# Nanobody recognition of an HTH hxlR-type domain-containing protein

The target was an HTH hxlR-type domain-containing protein from Methanobacteriaceae, or possibly one domain of it.

Target sequence: MAKFESNYCPVNETLKIISGKWHLLIIRDLFFGKTRFKEFKEDKPALSNKVLTECLKDLESNGLISKTNIDDSKITEYSLTEEGKRMNRILYELAMFTLEKDDTATDDESEEMTNIFKNTLNID

Starting nanobody, numbered sequentially rather than by an antibody scheme: QWQLVESGGGLVQAGGSLRLSCTASGFDLSHIPMGWYRQTAGNEREWVAFISIGGRTTYADSVKGRFTISRDNAKNTVYLQMNSLKPEDTAVYYCAAIEPQWEGISRYWGQGTPVTVSS

Predicted starting complex, target first:
């Protein structure tokens, strides 16, 4: 039947939108409350201004983030759109995969980190 | 200078209540996930509660139903309402700002406020 002959893979279509690790890390930062170009960059020494600019443009053109100018300043702030907020489960599962494999964390450390991500990403 | 200052700790009898406050200066906490932790002598800090920037709350099992975290963004303050206190709640209580970093998730700590629950 035609389903198996489709040139469509939902995983691949998502990967086209989040084409590198920086896309997901910036979405993570937005969930944690960062909103400015310098905030995304200052903790990521391997992230160039060009790559960050391209990443923000990609996220915006795919409808995952929007930008706003603050009155009387040249400061641009970024925020997640409603569609961008739906990336929360992808980020959550990436974090949980790592935590499940970490044999060195105590039960308390794992509980804390799990709840940071559940709370911040709005996971029930 | 960025600072978190906890207050409201003290001595209380078991079954009693306390409200802790954590006030930020030098930054706006309304856009930062916040948490409360506690520490007893000789132990690592234990997570107690988180509140997201949108106001969603989560709690450790040991305090669920007894403690409530809240925020008042106009006062740049986060609260921990502690009800039905038990002697095992005795600890130094810290608030923390939670920030993502390249090396992980960082906690920016306050100086702590001690709570003693007597039997």

Every structure and binding outcome described here was computed, and none was measured.

## CDR2 and CDR1 beside target N119 and F32

The first design carried T58N in the binder's CDR2, where the threonine had rested against target N119. When this edit was applied, predicted binding persisted essentially unchanged. The asparagine kept that contact and added a hydrogen bond to target N115, which may have done little more than replace a bond to water. The starting sequence remained the baseline.

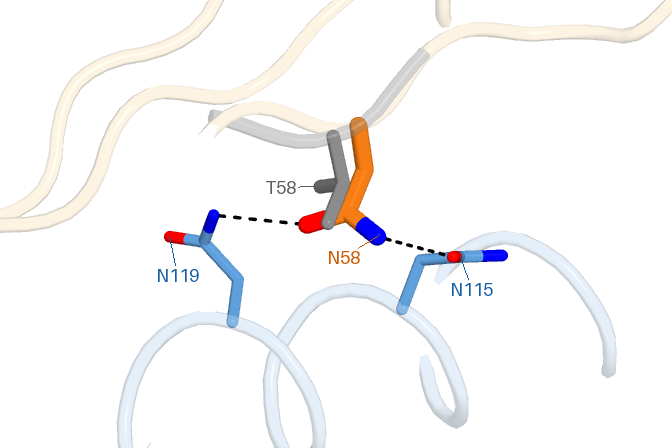
T58N beside target N115 and N119, with the old side chain in gray, the new one in orange and target residues in blue. These views use one predicted model apiece and draw its polar contacts as dashes; a bond that most other predictions lack is treated as absent in the text.

H31W/T57L changed two peripheral residues: H31 in CDR1 had grazed target F32 and G33, and T57 in CDR2 had brushed target N119. With this pair, the modelled association seemed to deteriorate, and both edits were dropped. No reliable pose emerged, so the contacts could not explain the loss.

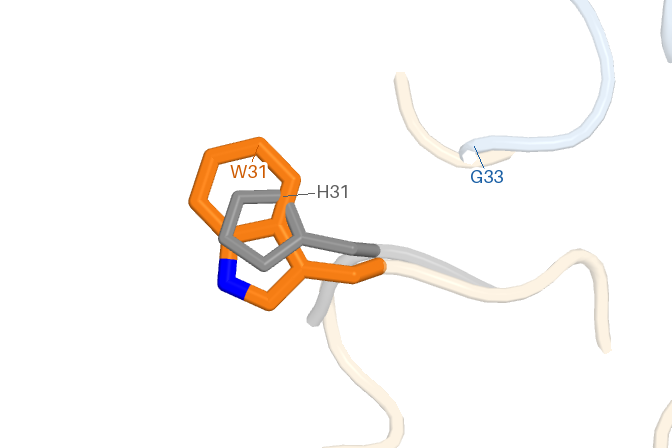
H31W beside target G33.

P33R replaced a CDR1 proline that had lain against target F32. Predicted affinity after the edit stood below that of the baseline, and proline stayed. The binder could not be placed with confidence, but a long, charged side chain was plausibly a poor match for a site so close to an aromatic ring.

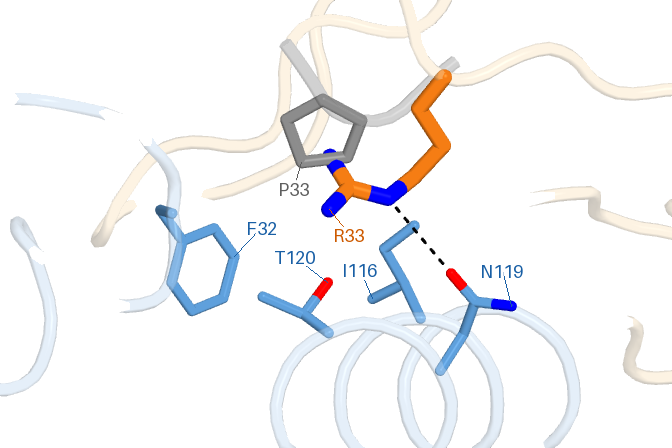
P33R with target F32, I116, N119 and T120.

## CDR3 around target F32, R28 and D43

P100V altered a CDR3 proline that had touched target R28, D29, F32 and K34, with a backbone hydrogen bond to K34. Compared with the baseline, its computed binding was judged equivalent, and the edit was not kept. Valine retained the hydrogen bond and the packing against target R28 and F32. Other contacts lapsed, but a compact nonpolar residue apparently preserved what mattered in this loop.

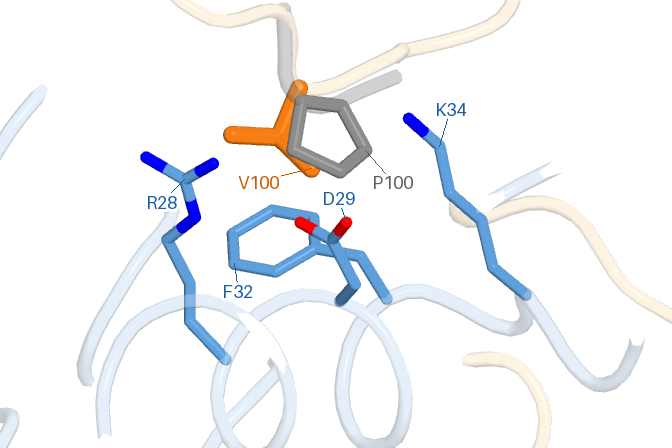
P100V with target R28, D29, F32 and K34.

I98Q put an amide in place of a CDR3 isoleucine that had nestled against target F32 and I116. Carrying it, the binder was expected to attach far less firmly, so isoleucine was retained. The prediction gave no trustworthy pose. A likely cause was the cost of stripping water from a polar group to set it against two hydrophobic side chains.

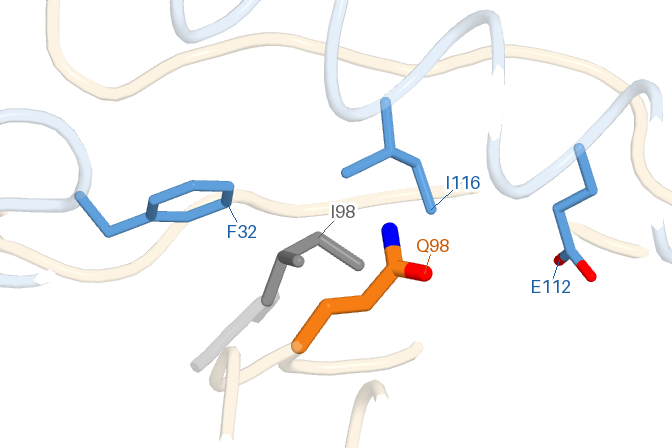
I98Q with target F32, E112 and I116.

W102G removed a large CDR3 side chain. The tryptophan had leaned on target D43 and P45 and made a backbone hydrogen bond to D43. When the edit was applied, binding was predicted to strengthen greatly, and this design became the baseline.

G102 formed a backbone hydrogen bond to target R28, while neighbouring binder E103 gained a salt bridge to target K21 and packing against target W22 and L25. Binder I98, P100 and I105 gave up some packing. Glycine's small size and backbone freedom probably let the loop settle along the target helix, so that much of the benefit came through its neighbour.

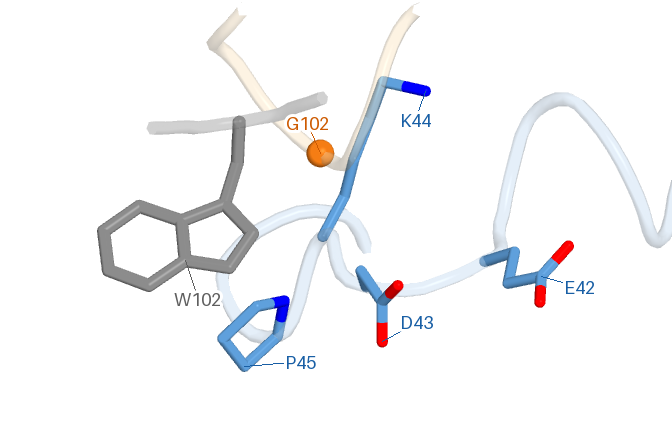
W102G with target E42, D43, K44 and P45.

## CDR2 at the target's C-terminal end

F50V/R56W changed two well-connected CDR2 residues. F50 had covered target E112, N115, I116 and N119. R56 had touched target N119 and N122, made backbone-mediated hydrogen bonds with N119 and I123, and formed a salt bridge to D124. With these edits, the modelled association seemed to deteriorate sharply, and the baseline stood.

V50 made only a backbone hydrogen bond to target N119, and W56 lay against target N119 and D124 without the charge pairing. Binder S52 also lost its bond to N119, although Q101 gained one to target D43. The missing phenyl ring, the missing charge or both could have been responsible.

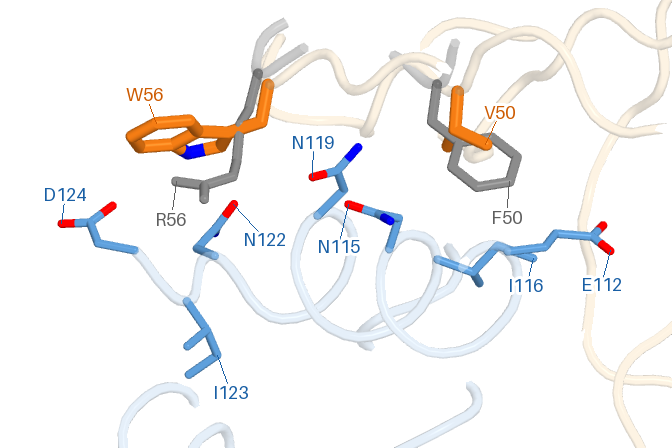
F50V/R56W with target E112, N115, I116, N119, N122, I123 and D124.

In S52T/I53M, also in CDR2, the serine had touched target N119 and shared a backbone hydrogen bond with it, while the isoleucine had met target F32. Predicted affinity stood below that of the baseline, and neither edit was kept. Both new residues preserved the packing, but the bond at position 52 vanished and binder F50 lost touch with target N119, even as R56 gained a hydrogen bond to it. Threonine's branch may have disturbed a close fit, though an effect of methionine could not be excluded.

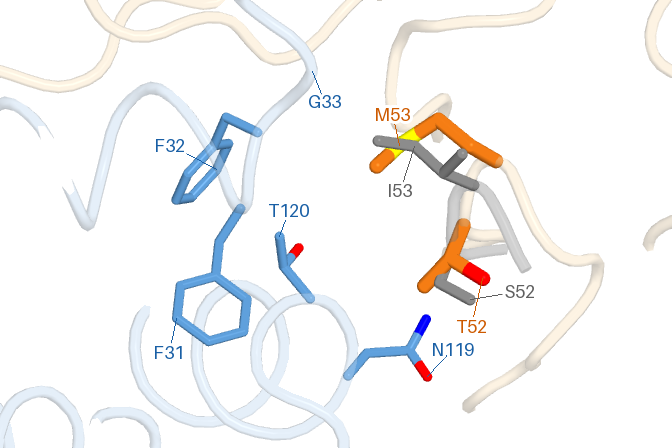
S52T/I53M with target F31, F32, G33, N119 and T120.

## The CDR3 turn and binder position 52

P100M lengthened a residue that, in the W102G baseline, had rested on target D29, F32 and K34. Its computed binding was judged worse, and proline stayed. Methionine touched target R28 and F32 and made a backbone hydrogen bond to K34. However, binder G102 lost its bond to target R28, and E103 lost target K21 and W22. Valine had been tolerated before those contacts existed, so the rearranged loop may have needed proline's rigidity or simply a compact residue.

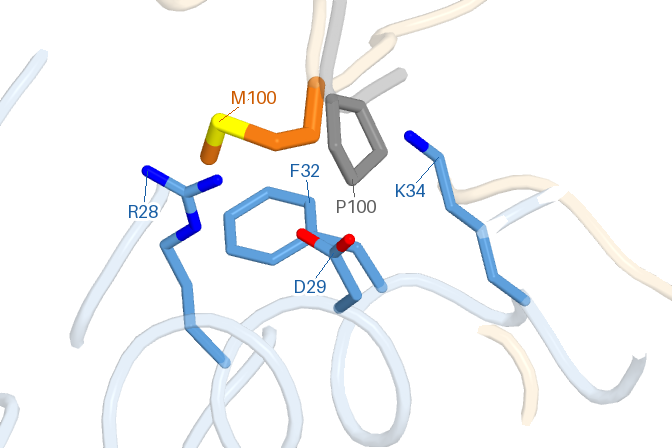
P100M with target R28, D29, F32 and K34.

S52Y/G102S enlarged two small residues that had made backbone hydrogen bonds, S52 to target N119 and G102 to target R28. Carrying both edits, the binder was expected to attach much less firmly, and the pair was discarded.

Y52 lay across target N115, I116 and N119 and bonded to the N115 backbone, while binder F50 and R56 lost contacts in that region. S102 turned to target D43 and K44, recalling the earlier tryptophan's bond to D43. Crowding in CDR2 and a shifted CDR3 turn were both plausible causes, and this design could not separate them.

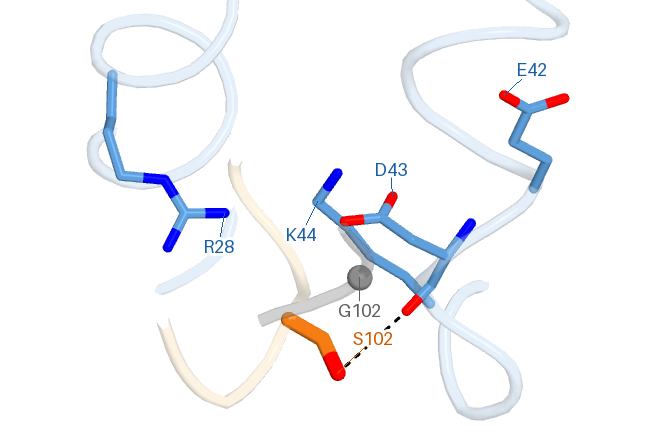
G102S with target R28, E42, D43 and K44.

S52N/Q101K replaced the same serine beside target N119, together with a CDR3 glutamine that had only skimmed target D43. Predicted affinity stood above that of the baseline, and both edits were carried forward with W102G.

N52 kept the serine's contacts and added hydrogen bonds to the backbone of target N119 and to target N122. K101 settled against target D43, while binder F50 slipped off target E112. A short amide probably suited the polar groups at the helix end, and lysine may have benefited from the nearby negative charge. Neither edit was tested alone.

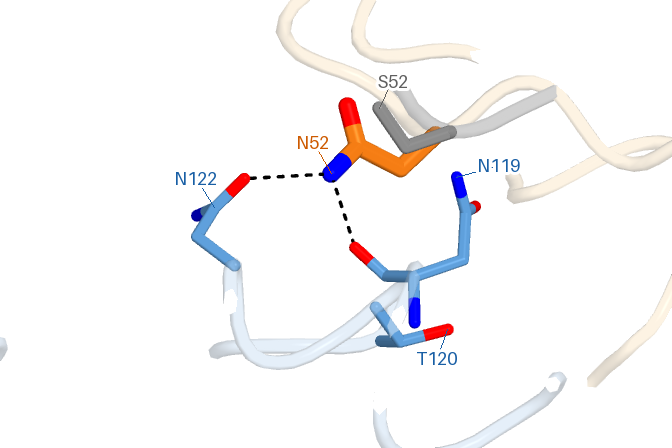
S52N with target N119, T120 and N122.

## The rim and centre of the CDR2 contact

G54F added a ring where the CDR2 glycine had made no lasting target contact. With it, the modelled association seemed to hold, and the baseline was unchanged. F54 reached target F31 and K85, and binder I53 and T58 gained contacts, but framework W47 lost target E111. The added packing at the rim may have been offset by the cost of replacing a loop glycine.

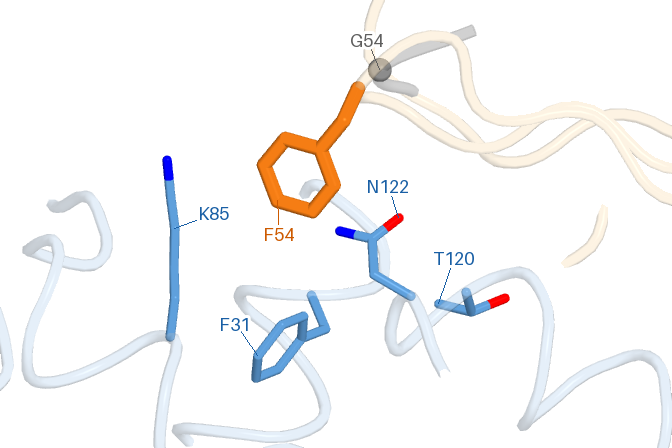
G54F with target F31, K85, T120 and N122.

F50T/R56Y replaced the phenylalanine lying over target N115, I116 and N119 and the arginine engaging target N119, N122, I123 and D124. Predicted affinity stood far below that of the baseline, and both edits were dropped. Each new residue was left with only target N119, through packing and a backbone hydrogen bond. As with F50V/R56W, the loss suggested that broad helix coverage, the salt bridge or both were important.

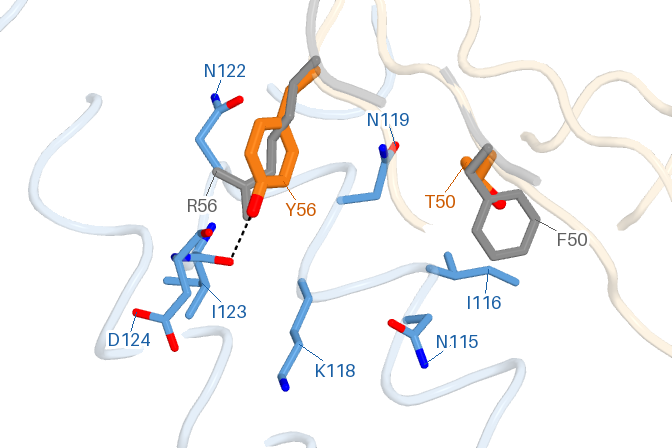
F50T/R56Y with target N115, I116, K118, N119, N122, I123 and D124.

## Binder positions facing target F32 and E112

P33V revisited the CDR1 proline next to target F32. Compared with the baseline, its computed binding was judged better, and the edit was adopted. Valine kept F32 and also reached target T120, while binder I53 gained target G33 and T58 gained packing against target N115 and a hydrogen bond to N119. A small, branched, nonpolar side chain probably filled a space that could not accommodate arginine.

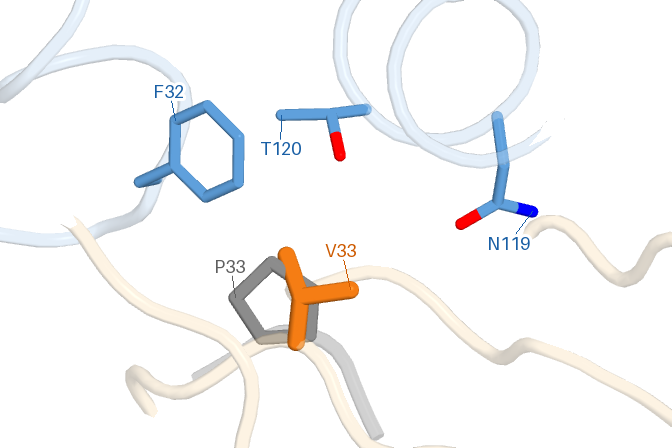
P33V with target F32, N119 and T120.

R107K exchanged the CDR3 arginine that had formed a salt bridge with target E112. Carrying lysine, the binder was expected to attach about as firmly, and arginine stayed. The salt bridge survived, suggesting that positive charge mattered more here than the shape of the group bearing it.

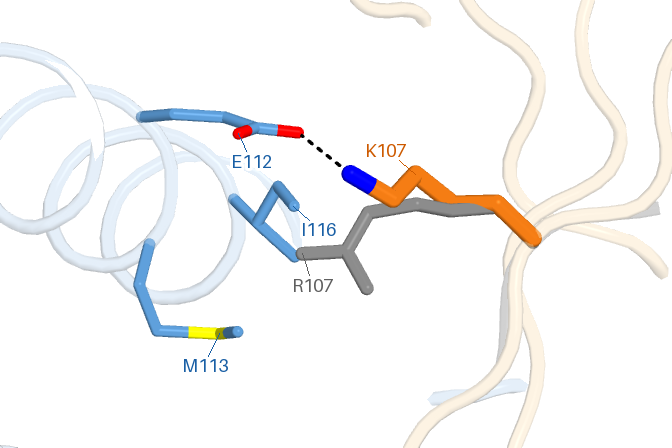
R107K with target E112, M113 and I116.

## The interface as a whole

The best design carried P33V/S52N/Q101K/W102G. It was predicted to bind far better than the starting nanobody, with a confidently modelled interface.

Final sequence: QWQLVESGGGLVQAGGSLRLSCTASGFDLSHIVMGWYRQTAGNEREWVAFINIGGRTTYADSVKGRFTISRDNAKNTVYLQMNSLKPEDTAVYYCAAIEPKGEGISRYWGQGTPVTVSS

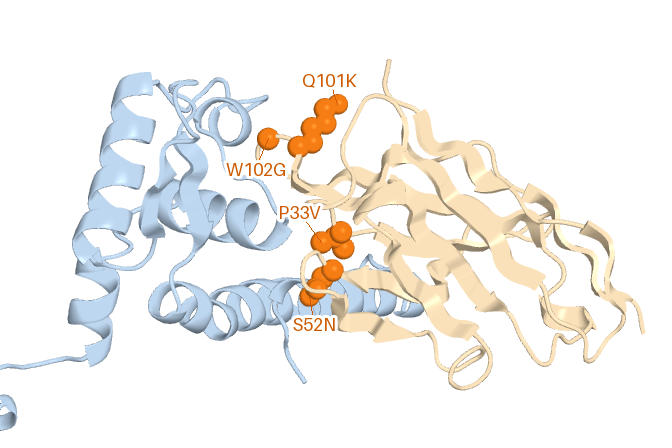
The whole final complex, with the target in pale blue, the binder in pale orange and the side chains that differ from the start as orange spheres.

Around target F32, I116 and T120, the predictions favored compact nonpolar binder residues: valine at 33, isoleucine at 98 and proline at 100, accompanied by the unedited I105. They favored glycine at 102, which apparently let the CDR3 backbone meet target R28 and brought binder E103 to target K21, W22 and L25.

Along the target's C-terminal helix and tail, they favored keeping the binder's aromatic F50 and cationic R56 together. A short amide at 52 was preferred in combination with lysine at 101, which faced target D43. Either arginine or lysine at 107 served opposite target E112.

The predictions disfavored a long charged residue at 33, a polar one at 98, methionine at 100, and the paired edits that put a branched or bulky residue at 52. An extra hydrogen bond at 58 or a ring at 54 brought no predicted gain, whereas the largest improvement came from removing a side chain in CDR3.